Mutational analysis of a minibinder against FAM96A

The target was the MIP18 family protein FAM96A from Anthoathecata.

Target sequence: MSKIINPDCFDLVWEVYDIIRTIKDPERVETLEELHIVSKDLVQVNHYFDQSISIKVQFVPTVPHCSLASLIGLCIYVKLQENLLCNFKLDINIKENTHYKADAINKQMNDKERVAAALENPDVMKIVKQCI

Starting binder sequence: GLEKFIVKTYNALRKVMRKNEDNEELVRLYARSRRLLNKKELTKETIKEVVKTMKELIKVLKKEEKSAEGEEKKAIKKVIKGLKKLIKILEKQ

Co-folded model of the target and the binder:
């Protein structure tokens, strides 16, 4: 059942959004879509000359001091890695000026070694699996 | 076979979807069902989710059919018929 129509950038934007919209907030009963933490317009997909795919996802924490913003980013990362079939480069960022530690957290979320270390932590992954 | 029929149905569905891109529910459901059908493993859980998504697609397409005319209405009817056949086949899996 493979290769029912290769997705283009239009398809991938909607595919990415469909995957992330239903992630549950780690502290609330609502999903990221319901809390307006994610929206389709905050997803960007580009194809490069070498056929590589770049996916950028921005999100907006519900409050500027949300202590779990990096966990939300990790949930987005894990769910996309588990559900997208193509090879892609992923950048996940808190939208500018929506969190007081955005720059530091964005650096952590895009550090592959720090992300890998978080994925090896069974307590962290237990929470992530409950949210995705 | 089944794969060829899926491809034929989804090519027709994509044409309908692209003419109705302002219907975001249609576009999202198309993207979801295509992604699910392209998974390497179609577990019983994945098949259930695909069938559910196809049923939701049919509901949205029926709404579009009511406001459509001519060749677009015929195209939507053909896609609905194809999806109904696919649901029957997949439910036997």
């Amino acid at each position: 059942m493979s290769k029912i129509i290769n997705p283009d950038c239009f398809d991938l934007v909607w595919e990415v959004y469909d995957i992330i919209r239903t992630i549950k907030d780690p502290e609330r009963v609502e999903t990221l879509e319901e809390l307006h933490i994610v929206s389709k317009d905050l997803v960007q997909v580009n194809h490069y000359f070498d056929q590589s795919i770049s996916i950028k996802v921005q999100f907006v924490p519900t409050v500027p001091h949300c202590s779990l913003a990096s966990l939300i980013g990790l949930c987005i990362y894990v769910k996309l890695q588990e559900n997208l079939l193509c090879n892609f480069k992923l950048d996940i960022n808190i939208k500018e000026n929506t969190h007081y530690k955005a720059d530091a957290i964005n650096k952590q979320m895009n550090d592959k070694e720090r992300v890998a270390a978080a994925l090896e932590n069974p307590d962290v992954m237990k929470i992530v699996k409950q949210c995705i | 076979g089944l794969e060829k029929f899926i491809v034929k149905t989804y090519n027709a569905l994509r044409k309908v979807m692209r003419k109705n891109e302002d219907n975001e529910e249609l576009v999202r459901l198309y993207a979801r069902s295509r992604r699910l059908l392209n998974k390497k493993e179609l577990t019983k859980e994945t098949i259930k989710e695909v069938v559910k998504t196809m049923k939701e697609l049919i509901k949205v397409l029926k709404k579009e059919e009511k406001s459509a005319e001519g060749e677009e209405k015929k195209a939507i009817k053909k896609v609905i018929k194809g999806l109904k056949k696919l649901i029957k086949i997949l439910e036997k899996q």

All structures and effects on binding were predicted computationally, and none was measured.

Round 1 tested M17→A + R18→K + L90→Y. M17 and R18, in binder helix 1, lay against target F10, while L90, in helix 4, had no stable target contact. The combination was predicted to leave binding about the same, and it was not kept. A17 only grazed target F10, whereas K18 retained that contact and formed a salt bridge to target D8. Binder Y30 gained a hydrogen bond to target D11, and Y90 stayed off the interface. The new polar contacts may have offset the lost methionine packing.

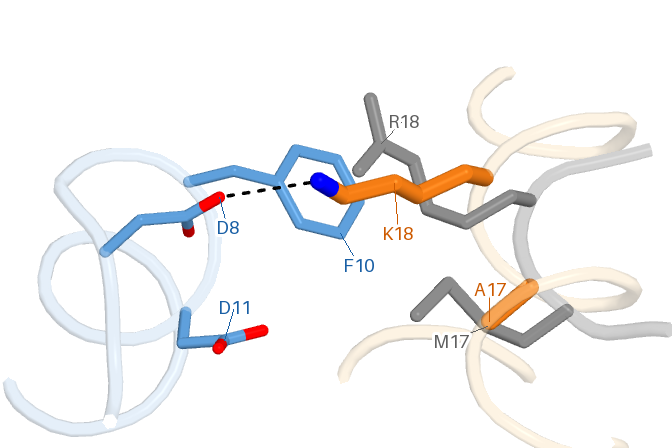
R18→K and M17→A near target D8, F10 and D11, with old side chains in gray, new ones in orange and target residues in blue. These views use one predicted model apiece and draw its polar contacts as dashes; the text counts only contacts that most of the models share.

Round 2 tested R18→K + R28→L + A31→V. Binder R18 touched target F10. In helix 2, A31 touched target W14, and R28 lay against target W14, D18 and R21, pairing with the aspartate but sitting near the like-charged arginine. Our calculations indicated that these mutations favored complex formation, and the variant became the current lead. K18 still touched target F10, L28 covered target W14 and D18, and V31 reached target E15 as well as W14. Binder R34 and R35 gained salt bridges to target D11 and E15, respectively. Nonpolar packing around the tryptophan and reduced charge repulsion plausibly helped, although no single mutation could be credited.

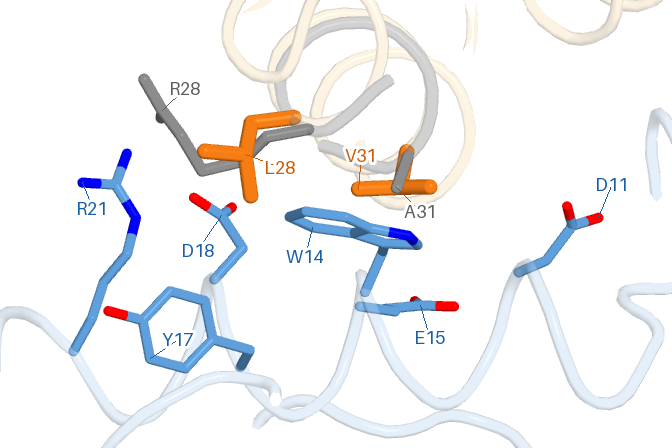
R28→L and A31→V near target W14, E15, D18 and R21.

Round 3 introduced V31→Y, replacing the valine that contacted target W14 and E15. The binder bearing it was predicted to stick far worse than the current lead. No reliable bound structure emerged. The tyrosine ring was probably too large for a space that had accommodated alanine and valine.

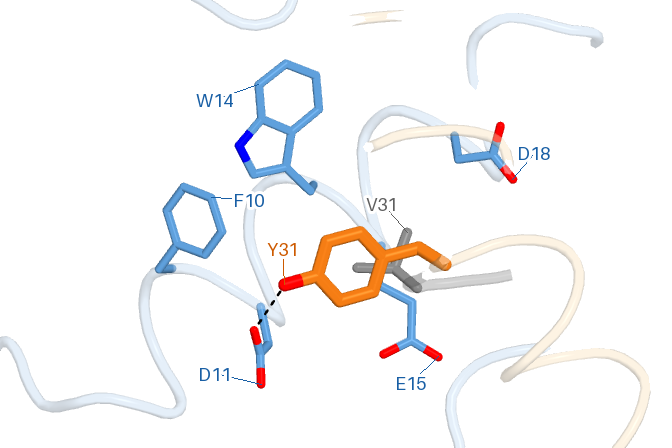
V31→Y near target F10, D11, W14, E15 and D18.

Round 4 combined I6→G + L28→F + L37→A. I6 in helix 1 and L37 in helix 2 both touched target I4, and L28 touched target W14 and D18. With these mutations in place, the binder roughly matched the current lead in predicted binding and did not replace it. F28 extended to target Y17 and R21, while G6 lost steady contact and A37 only brushed target I4. Broader aromatic packing may have compensated for the shortened side chains, or each change may have mattered little.

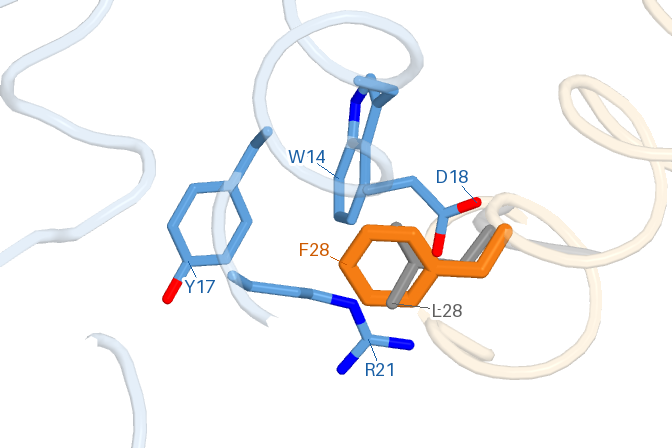
L28→F near target W14, Y17, D18 and R21.

Round 5 tested E3→T + Y10→W + Y30→K. In helix 1, E3 formed a hydrogen bond to target S2 and Y10 rested on target I4, while Y30 in helix 2 lightly touched target I5 and D11. The mutations were predicted to make binding much weaker. The complex could not be modelled with confidence, so contacts offered no explanation and the responsible mutation remained unknown.

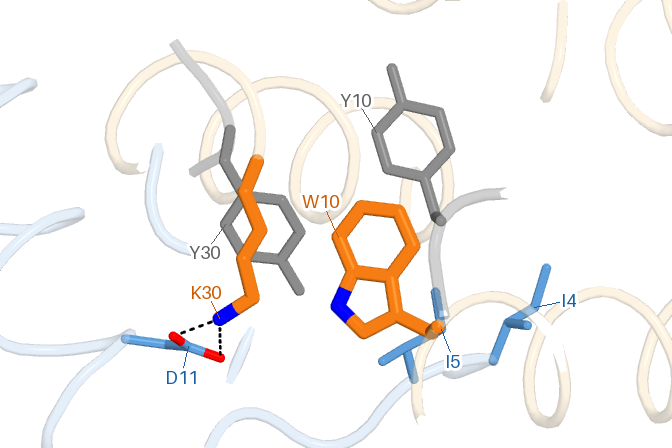
Y10→W and Y30→K near target I4, I5 and D11.

Round 6 tested E3→N + E24→L + R35→P. Binder E3 was hydrogen-bonded to target S2. In helix 2, E24 touched target W14, and R35 lay along target E15 and I19, with salt bridges to target E15 and D18. Our calculations indicated that the set strongly disfavored complex formation, and they gave no dependable binding geometry. Proline was a likely contributor, since it cannot form those salt bridges and tends to disrupt helices, but it was not tested alone.

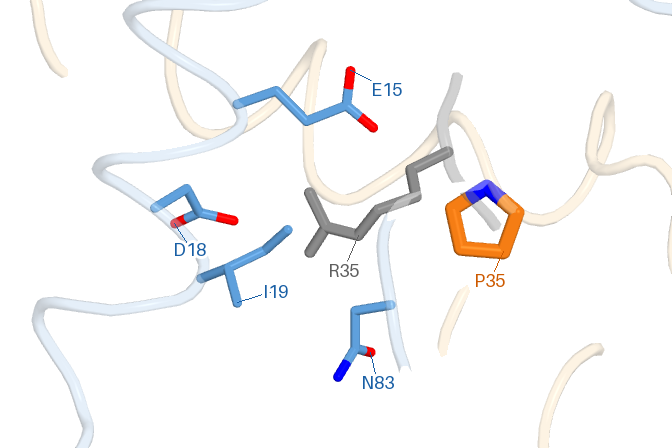
R35→P, overlaid on the earlier design's pose, near target E15, D18, I19 and N83.

Round 7 introduced V27→I in helix 2, where valine contacted target F10 and W14. The binder bearing it was predicted to stick better than the current lead and took its place. I27 touched the same aromatic residues, so its additional carbon probably filled the space beside them more completely.

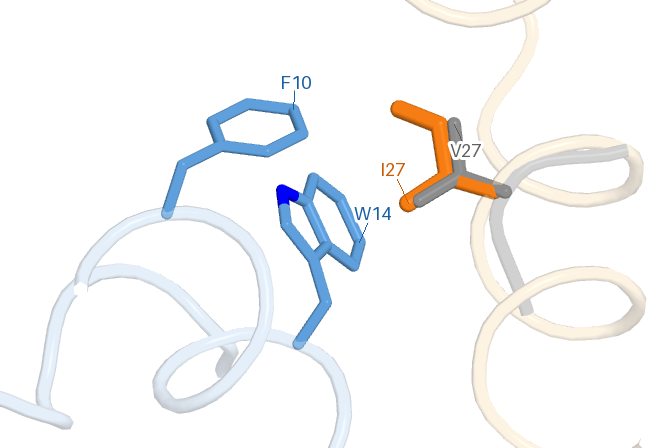
V27→I near target F10 and W14.

Round 8 tested L28→E, at a leucine then touching target W14, D18 and R21. With this mutation in place, the binder fell far short of the current lead in predicted binding. No credible complex was obtained. Glutamate presumably gave up nonpolar packing on target W14 and brought a negative charge close to target D18.

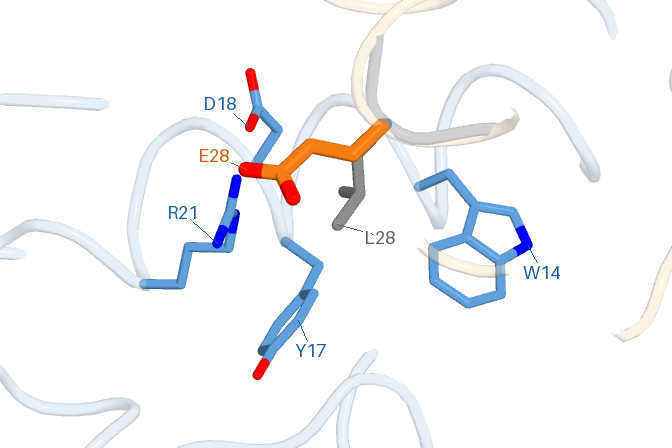
L28→E, overlaid on the earlier design's pose, near target W14, Y17, D18 and R21.

Round 9 introduced K8→E in helix 1, where lysine had no persistent target contact. The mutation was predicted to make little difference to binding and was not retained. E8 also stayed clear of the target, which probably explained the tolerance of a charge reversal. The hydrogen bond between binder E3 and target S2 disappeared without evident cost.

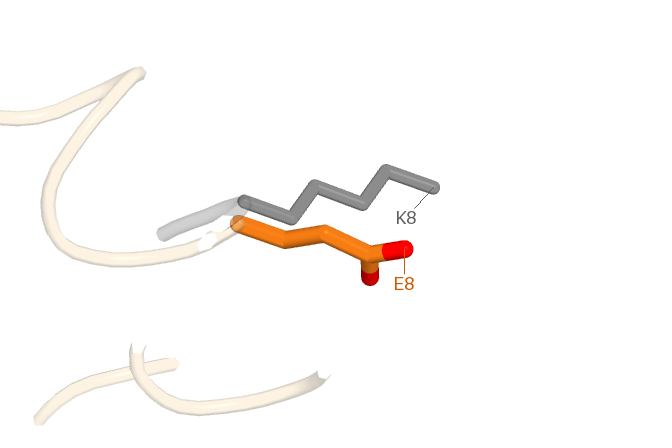
K8→E, with no target residue close enough to be drawn.

Round 10 tested R32→Y in helix 2. The arginine lay against target D18 and formed a salt bridge with it, close to the like charge of target R21. Our calculations indicated that the mutation strongly disfavored complex formation. The binder could not be placed reliably on the target. The result suggested that pairing with target D18 outweighed the nearby repulsion, although a poor fit of the ring was also possible.

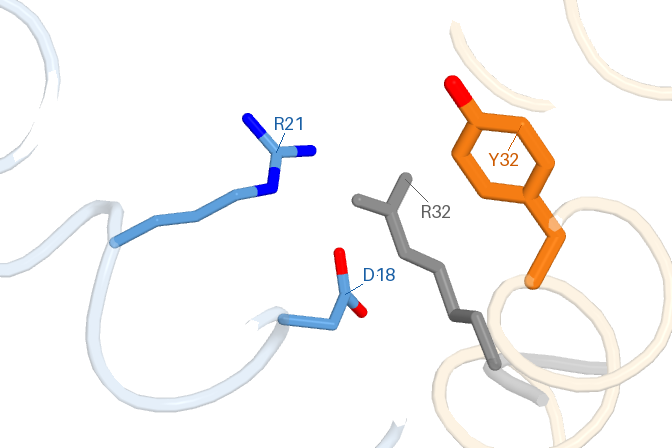
R32→Y near target D18 and R21.

Round 11 combined R14→H + K18→F + R35→Q. R14 in helix 1 formed salt bridges to target D8 and D11, K18 touched target F10, and R35 paired with target E15 and D18 while touching target I19. The binder bearing these mutations was predicted to stick far worse than the current lead. Its bound arrangement was uncertain. Removing several positive charges opposite an acidic surface was a plausible cause, though their individual effects could not be separated.

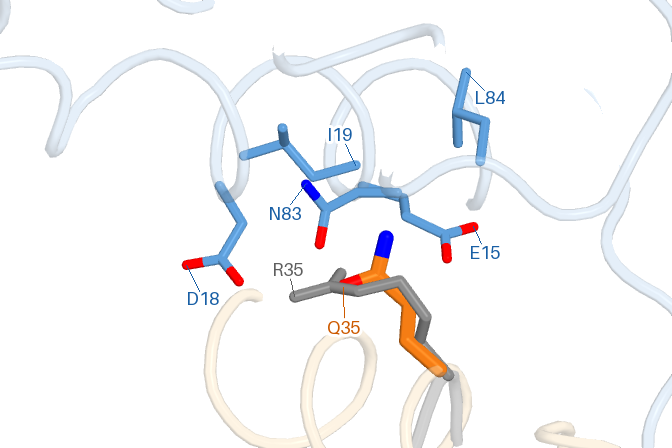
R35→Q, overlaid on the earlier design's pose, near target E15, D18, I19, N83 and L84.

Round 12 tested E21→Y + E24→W + V31→N. E21, in the loop between binder helices 1 and 2, touched target F10, while E24 touched target W14 and V31 touched target W14 and E15. With these mutations in place, the binder greatly underperformed the current lead in predicted binding. No trustworthy structure resulted. A polar asparagine beside the target tryptophan, crowding by the added rings, or both could have been responsible.

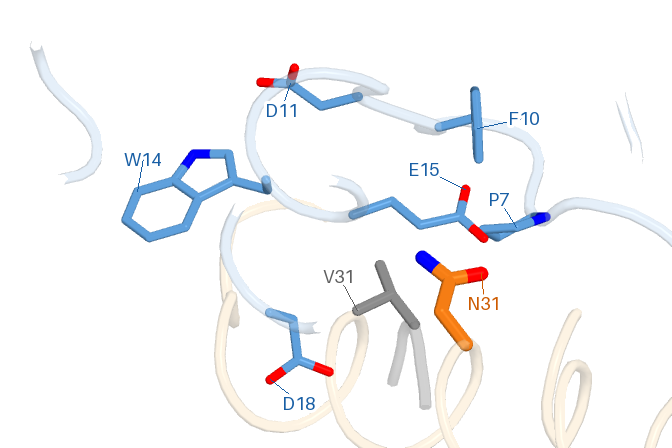
V31→N near target F10, D11, W14, E15 and D18.

Round 13 introduced E21→V, replacing the loop glutamate that rested on target F10. The mutation was predicted to make binding weaker. V21 scarcely reached target F10, suggesting that the shorter, branched side chain lost useful packing despite being more hydrophobic.

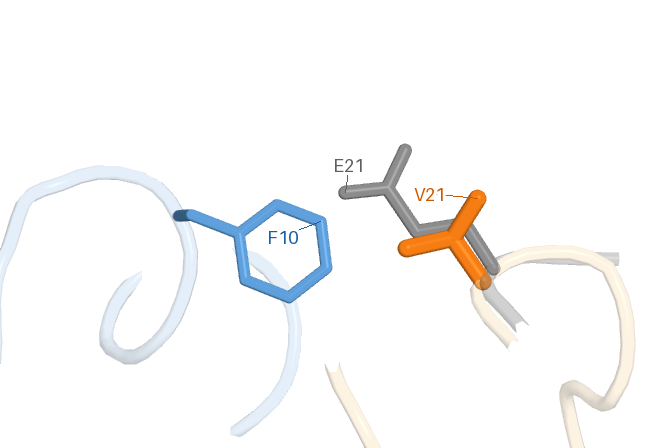
E21→V near target F10.

Round 14 tested R34→E in helix 2, where arginine touched target I5 and formed salt bridges to target D11 and E15. Our calculations indicated that the mutation disfavored complex formation. E34 contacted target I5 and P7 but placed its negative charge near both former partners. Binder V31 and N38 gained contacts with target D11 and I5, respectively, and binder E3 lost its hydrogen bond to target S2. The switch from attraction to repulsion probably outweighed the added packing.

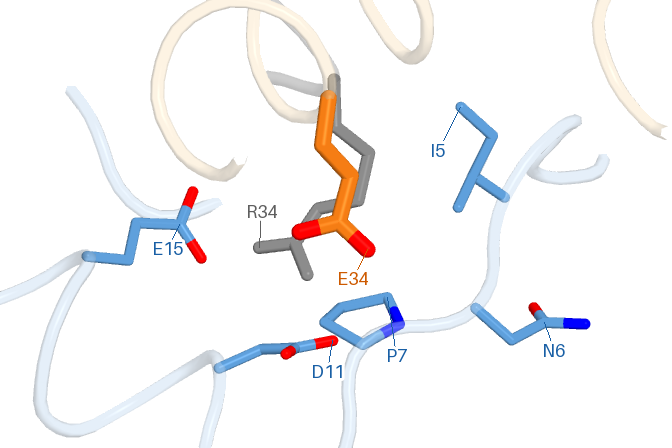
R34→E near target I5, P7, D11 and E15.

Round 15 combined E21→K + R32→N + L37→M. Binder E21 touched target F10, R32 paired with target D18, and L37 made only marginal contact with target M1 and I4. The binder bearing these mutations was expected to stick far worse than the current lead. K21 still touched target F10, M37 settled against target I4, and binder K18 gained a salt bridge to target D8. However, N32 hardly reached target D18, and binder E3 and N38 lost contacts with target S2 and K3, respectively. Loss of the R32 salt bridge was the likeliest cause, consistent with round 10, although it was not isolated here.

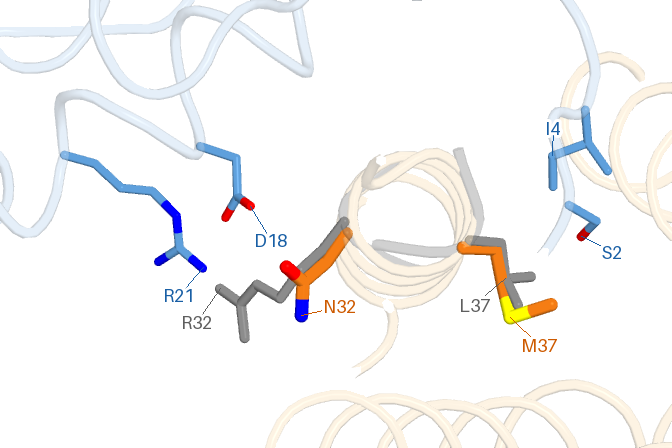
R32→N and L37→M near target S2, I4, D18 and R21.

Round 16 introduced N38→L in helix 2. The asparagine touched target K3 and I4 and formed a hydrogen bond to the backbone of the latter. With this mutation in place, the binder outperformed the current lead in predicted binding and replaced it. L38 lay against target M1 and L85. Binder E3 and N11 gained hydrogen bonds to the backbone of target M1 and I5, respectively, and binder V7 met target K3. The contacts of binder E3 with target S2 and binder I6 with target I4 were lost, as was the salt bridge from binder R34 to target D11. The new hydrophobic contact and the rearrangement along the target's N-terminal segment apparently more than covered these losses.

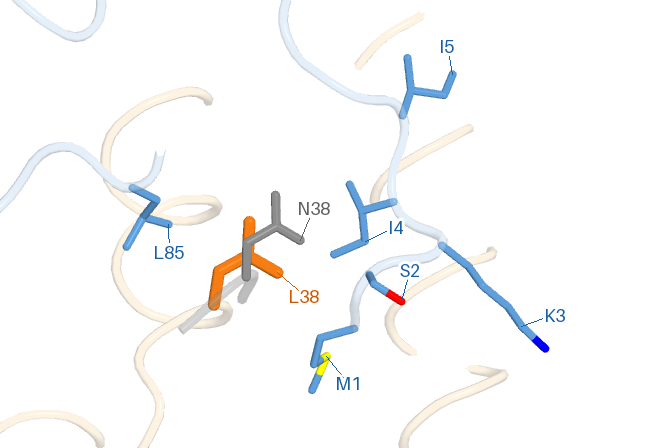
N38→L near target M1, K3, I4 and L85.

The best design overall came from round 16 and carried R18→K + V27→I + R28→L + A31→V + N38→L. It was predicted to bind far better than the starting design, and its interface was modelled with confidence.

Final binder sequence: GLEKFIVKTYNALRKVMKKNEDNEELILLYVRSRRLLLKKELTKETIKEVVKTMKELIKVLKKEEKSAEGEEKKAIKKVIKGLKKLIKILEKQ

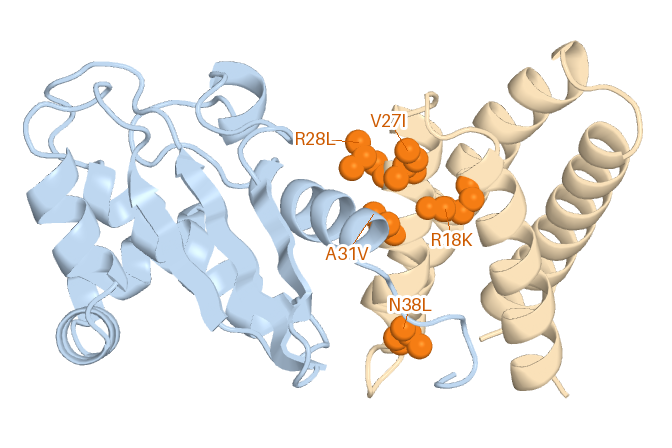
The whole final complex, with the target in pale blue, the binder in pale orange and side chains that differ from the start as orange spheres.

Overall, the predictions favored well-fitted nonpolar side chains on binder helix 2 against target F10 and W14: isoleucine at position 27, leucine or possibly phenylalanine at 28, and a compact residue such as valine at 31. They also favored leucine at binder position 38, facing target M1 and L85, and glutamate over the shorter valine at 21. Around this packing, the preferred designs presented positive side chains to the target's acidic residues, with binder R14 and K18 opposite the target D8 and D11 patch, R32 opposite target D18, and R35 opposite target E15 and D18. Arginine was also preferred to glutamate at 34, although in the final model it bonded to the backbone of target I5 rather than to an acid. Single mutations supported the arginines at 32 and 34, whereas the evidence at 14, 18 and 35 came only from contacts and combined mutations. The predictions argued against acidic residues at binder positions 28 and 34, a bulky ring at 31, removal of the arginine at 32 and, less certainly, proline within helix 2.